Interface replacements in a minibinder against a Rheinheimera OmpR/PhoB-type domain-containing protein

Target, an OmpR/PhoB-type domain-containing protein from Rheinheimera: MMSTDETDSHAGAQLSQKAYLLVSLLEQQVQKSDIPTELYHRLSAQIGELNTVLGDLRQHIKQLSPKPADTEVTTPPPLLQLHEHNFTLCSPQQAVKLTRLEFRLHATLAKRPKHIFSRSQLIDNAYADLTDISERTIDCHIRKLRSKHRQLYPDLRFIHTLYGVGYYYAEPELPTLQK

Starting binder, 77 residues: SKEETKKIINIMDEAIKLLWDIIMKLASKGGSKKILKRYARYFRKNFVRLSDYYPEFRKTKNFKRFMREYKKFMKSN

The predicted pose of the binder on its target:
Amino acid sequence: MMSTDETDSHAGAQLSQKAYLLVSLLEQQVQKSDIPTELYHRLSAQIGELNTVLGDLRQHIKQLSPKPADTEVTTPPPLLQLHEHNFTLCSPQQAVKLTRLEFRLHATLAKRPKHIFSRSQLIDNAYADLTDISERTIDCHIRKLRSKHRQLYPDLRFIHTLYGVGYYYAEPELPTLQK
Amino acid sequence: SKEETKKIINIMDEAIKLLWDIIMKLASKGGSKKILKRYARYFRKNFVRLSDYYPEFRKTKNFKRFMREYKKFMKSN
């Protein structure tokens, strides 16, 4: 299998970002749990230590693969723009049409970047006016939406899966992809 | 509840998998073994302590894999 330093650097950064979000979800799940206060404090402290070590590791990964983006101080424009009037998702070069359901799902996810939605939360937030929407329907629409994203950016991921938990939206941290 | 505990264990199992995969990927690309062993030691300490609060975590596939591969990695040059 082909391996390049640039490809490995981006994969390492994406893995570390996914790990960070997963640890954040762990913290959220413990916070929601009906557990004794003493246990909650111990778990929170342990998760905090994990966050600290992960943060240090992410800095170390950054140092191993220095990026030109280290000098960039401004927030780049979004890689994907959603247009409600014609149900279109756009990059600077291309546009793809979304169904109404794909549009609502994308809009829900993109309104709260990096927020992990369970399948039931996606039903409640994107499809509240529909009856009998199943969690399997969410998985199907995510797959279709990812296909539309790949038409615009074949090498980038925007919707991320945390297996057994749910989905979240995050733009890649690759601002050099824009002109 | 049982459902909440199961969710927490599943999240920890996926987390330990991802963090170990990062260590192994950096090692395969010539990362400093000394530095990577330090991170591996910190992760082991953390996940062992988490497993004290959730003993069923010790039975998961990725916890077992991590402990086995950690032992081999710490012995390597």

The binder lays two helices across a largely helical site. Helix 1 runs along target L15, A19, L22, L26 and Q29, with target D8 near its far end. Helix 2 covers the target from L39 to H60, where hydrophobic L43, L50, V53 and L57 lie beside polar Q46 and acidic E49 and D56.

All structures and binding outcomes here are computed predictions, not measurements. Each round modifies the best design so far, the incumbent, and is compared with it.

1. Given K7M/R49M/Y53A, binding is expected to be essentially unaltered. Binder M7 on helix 1 keeps the contact with target Q29 and adds V165, while M49 on helix 2 still meets target Q46. Binder A53 only grazes the target patch of L39, R42 and L43 that tyrosine covered, and binder N46 loses its hydrogen bond to the backbone of target Q46. Gains and losses may cancel, but the individual effects cannot be separated. The starting design remains the incumbent.

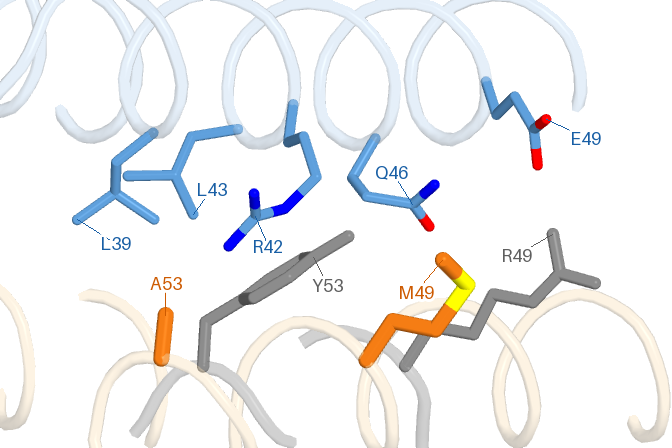
Y53A and R49M near target L39, R42, L43 and Q46, with old side chains in gray, new ones in orange and target residues in blue. These views use one predicted model apiece and draw its polar contacts as dashes; some don't hold up in repeat predictions, and the text doesn't count them.

2. The predicted effect of K7A/E14R/F43S is unfavorable for binding. In the incumbent, K7 and E14 on helix 1 touch target Q29 and L22, and F43 on helix 2 rests against target L50, V53 and L57. The variant cannot be placed reliably on the target, so its contacts are unknown. Putting a small polar serine over a hydrophobic patch is a plausible cause, although the other replacements may contribute.

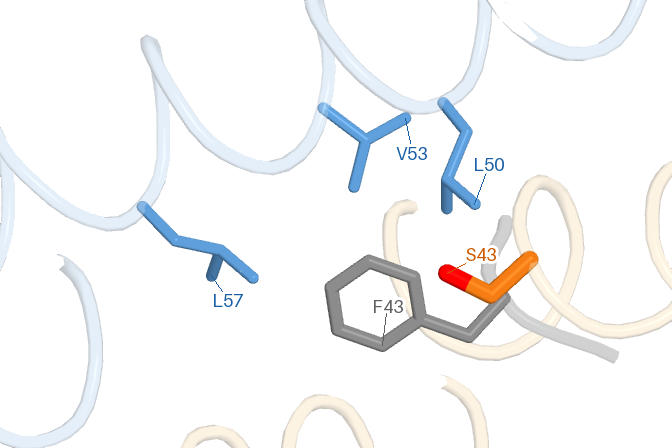
F43S beside target L50, V53 and L57.

3. Once Y39L is made, the binder is predicted to grip the target more loosely than the incumbent does. Binder Y39 on helix 2 lies against target V53, D56, L57 and H60, and hydrogen-bonds to both the side chain and backbone of D56. The variant yields no dependable bound structure. Leucine has neither the ring nor the hydroxyl, so lost packing, lost hydrogen bonding or both could be responsible.

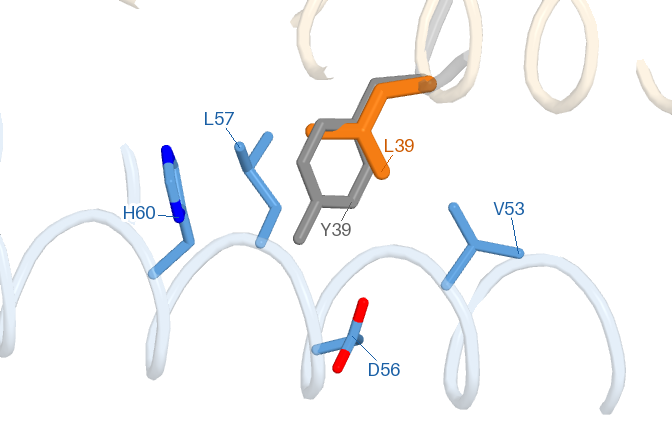
Y39L, laid onto the earlier design's pose, with target V53, D56, L57 and H60.

4. With Y39F present, the binder's hold is expected to loosen. Again, the bound arrangement is uncertain. Phenylalanine keeps the ring and removes only the hydroxyl, which suggests that polar bonding near target D56 matters and that hydrophobic bulk alone is insufficient here. The incumbent keeps Y39.

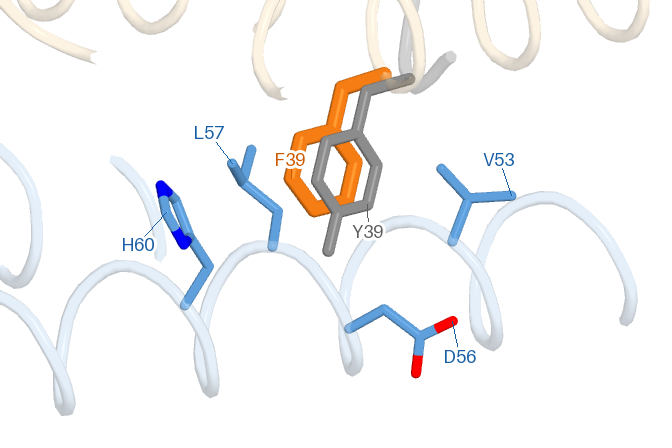
Y39F beside target V53, D56, L57 and H60.

5. Variant N46Y has lower predicted affinity than the incumbent. Binder N46 on helix 2 touches target Q46 and L50 and hydrogen-bonds to the Q46 backbone. No trustworthy placement emerges for the variant. A short amide suits a close approach to the backbone, and the much larger tyrosine probably cannot reproduce that geometry.

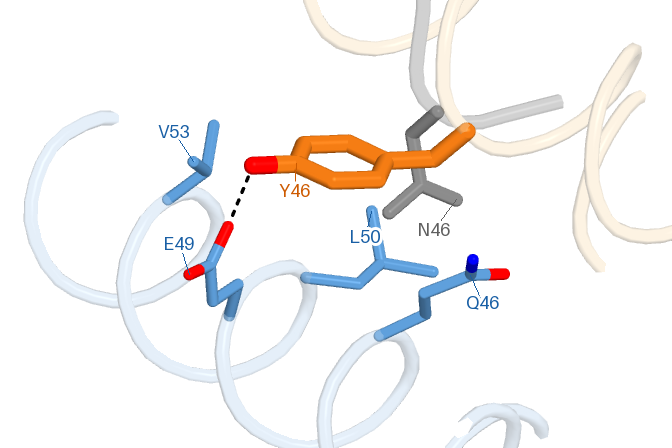
N46Y among target Q46, E49, L50 and V53.

6. Given K25F, binding is expected to improve. Binder K25, late in helix 1, forms a salt bridge with target D8, whereas F25 settles against target G12, L15 and L64. Binder L26 gains target H60 and binder K29 gains target L64, while binder I22 loses target S16. Glycine leaves room on a helix surface, and a ring filling that space beside the leucines plausibly outweighs the lost charge pair. K25F is carried forward.

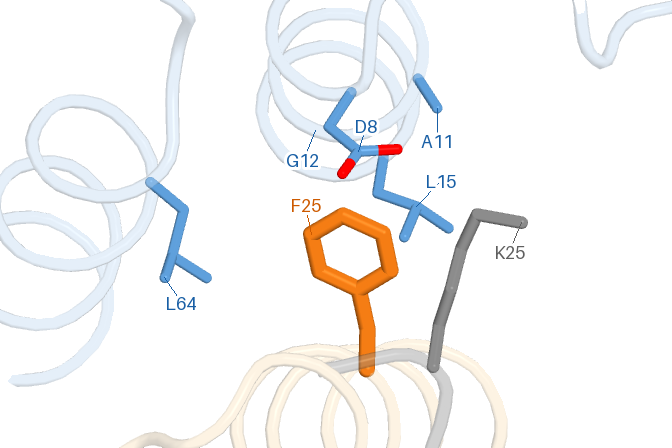
K25F with target D8, A11, G12, L15 and L64.

7. The computed effect of Y53F is unfavorable for binding. On helix 2, the new ring covers target L39, R42 and L43 just as tyrosine does. The losses lie elsewhere: binder E4 gives up its contact with target S33 and its hydrogen bond to the D34 backbone, and binder N46 loses a hydrogen bond to target Q46. Removing the hydroxyl may shift how the binder sits, but the local contacts do not explain the result.

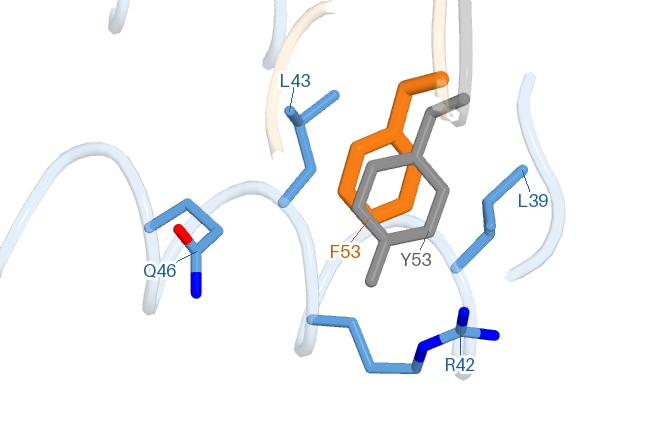
Y53F against target L39, R42, L43 and Q46.

8. Once A15L is made, the binder is predicted to grip about as tightly as the incumbent. Binder A15 on helix 1 only brushes target L22. Leucine reaches target A19, L22 and V23, but neighboring binder E14 loses its contact with L22. The added packing may be offset by that loss, and the replacement is not kept.

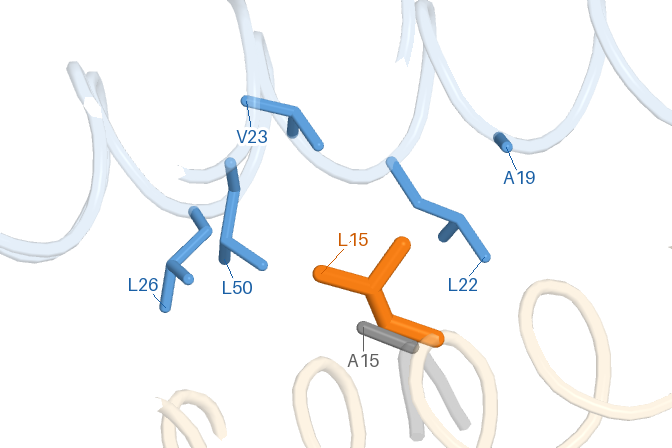
A15L facing target A19, L22, V23 and L26.

9. With I22F present, the modelled hold on the target loosens. Binder I22 on helix 1 sits among target L15, L57 and I61. Phenylalanine keeps L57 and I61 but trades L15 for S16 and L54. Binder L19 gains target A19, while binder L26 and K29 lose the contacts with target H60 and L64 that arrived with K25F. The larger ring appears to disturb the fit of this end of the helix.

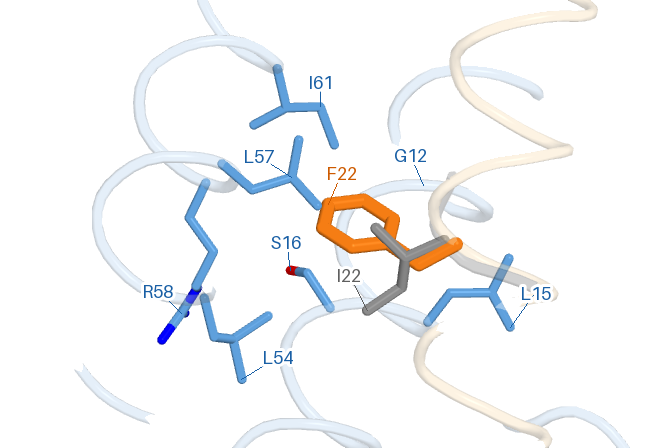
I22F, with the old binder laid onto the new pose, among target L15, S16, L54, L57 and I61.

10. Variant Y42R has greatly increased predicted affinity relative to the incumbent. Binder Y42 on helix 2 touches target E49 and V53 and hydrogen-bonds to E49. Arginine preserves the V53 contact and forms salt bridges with target E49 and D56, while binder F25 adds target A11. A long, positively charged side chain between these carboxylates is the likely source of the gain. Y42R joins K25F in the incumbent.

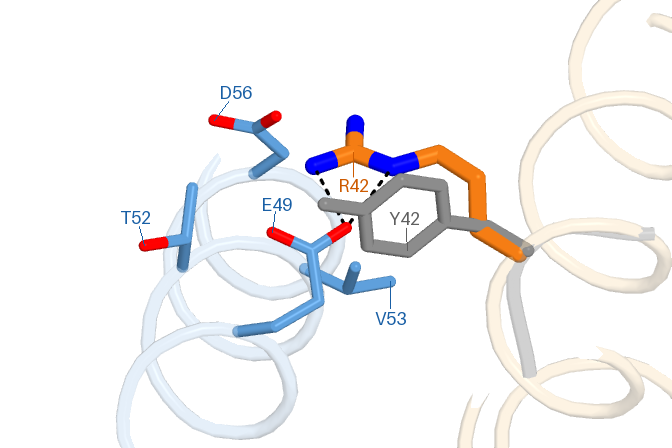
Y42R with target E49, T52, V53 and D56.

11. Given G31V, expected binding is about the same. Binder G31, in the loop between the helices, makes no persistent contact with the target, and valine only skims target H60. So marginal a contact seems to add little, and the incumbent is unchanged.

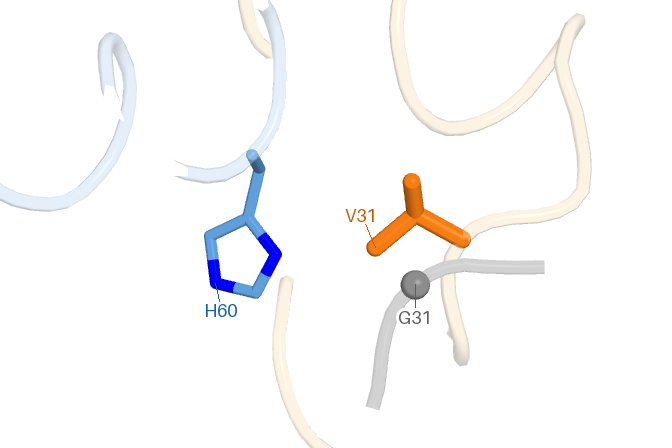
G31V near target H60.

12. A15L, now made in the incumbent carrying Y42R, is computed to be unfavorable for binding. Here binder A15 already rests against target L22, and leucine again reaches target A19, L22 and V23. These contacts do not account for the decline. Leucine may crowd a helix that is already closely seated, and in neither background does its extra contact help.

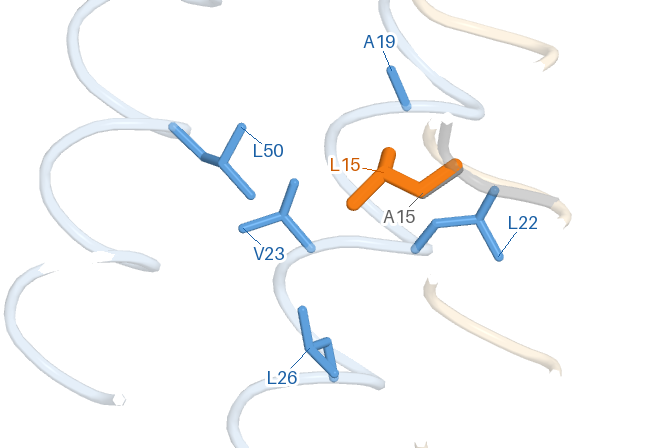
A15L, with the old binder laid onto the new pose, facing target A19, L22, V23 and L26.

13. Once R42M is made, the binder is predicted to grip more loosely than the incumbent. Methionine maintains the contact with target V53 but cannot form the salt bridges to target E49 and D56. Because it is also long and flexible, the comparison supports the charged group as arginine's main advantage. Binder R42 stays.

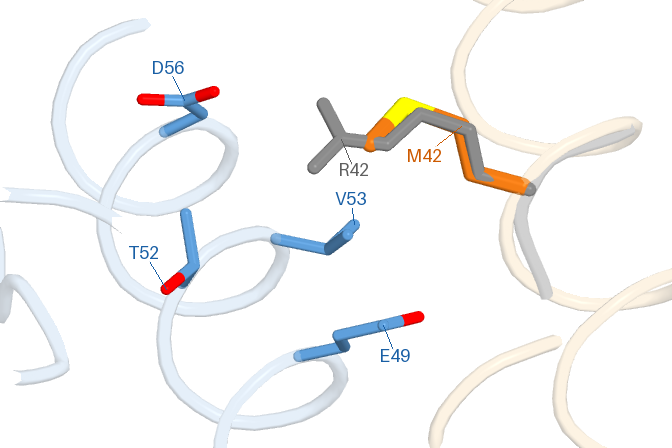
R42M with target E49, T52, V53 and D56.

14. With G31V/Y39H/F43L present, the binder's hold is expected to tighten. Binder H39 keeps contact with target D56 and L57, gives up V53 and H60, and hydrogen-bonds to target D124 instead of D56. Binder L43 retains only target V53 from the patch that phenylalanine covered, and binder V31 grazes target H60 and L64. Helix 2 also engages a further stretch of the target: binder K34 hydrogen-bonds to the backbone of target D129, and binder I35 meets target D124. This wider footprint may explain the gain, and histidine offers a polar group that leucine and phenylalanine lack at position 39. No single replacement can be credited, although G31V alone is neutral. All three are carried forward.

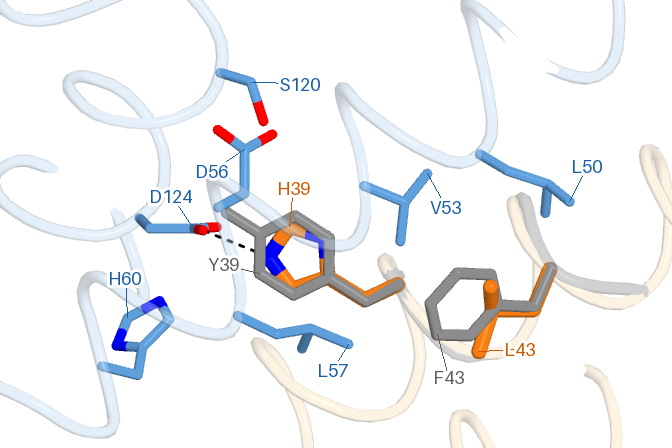
Y39H and F43L, with the old binder laid onto the new pose, near target L50, V53, D56, L57, H60 and D124.

15. Variant I23L roughly matches the incumbent in predicted affinity. At this helix 1 position, isoleucine and leucine both lie against target L57, which seems to tolerate either branching pattern. The incumbent keeps I23.

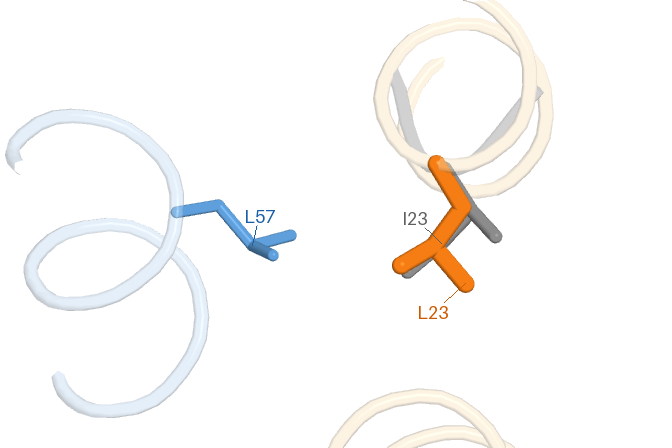
I23L beside target L57.

The best design overall is the incumbent from round 14, carrying K25F/G31V/Y39H/Y42R/F43L. It is predicted to bind far better than the starting design, and its interface is modelled with confidence.

Final binder: SKEETKKIINIMDEAIKLLWDIIMFLASKGVSKKILKRHARRLRKNFVRLSDYYPEFRKTKNFKRFMREYKKFMKSN

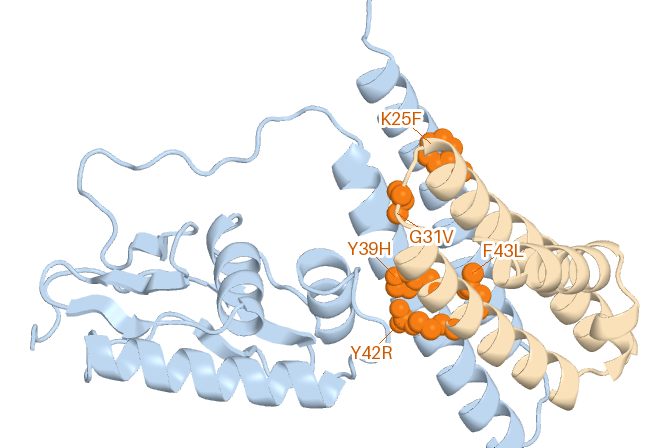
The final complex, with the target in pale blue, the binder in pale orange and side chains that differ from the start as orange spheres.

Against this target, the predictions favor a hydrophobic face bordered by well-placed polar groups. On binder helix 1, I11, M12, L18, L19, I22 and L26 cover the target's leucine-rich surface. Position 25 favors phenylalanine over lysine, near target G12 and L15. Extra bulk is best avoided at positions 15 and 22, where alanine and isoleucine suffice.

On binder helix 2, the strongest preference is for arginine at 42, which in the final complex pairs with target D56 and hydrogen-bonds to target S120. Position 39 appears to need a ring that can hydrogen-bond, and position 43 probably a hydrophobic side chain, though the evidence for 43 comes only from combined replacements. Binder K34, I35 and R38 extend the interface across the target region from S120 to D129. The predictions disfavor removing the binder's charge at 42, placing a purely hydrophobic residue at 39, enlarging N46 to tyrosine, or exchanging Y53 for phenylalanine.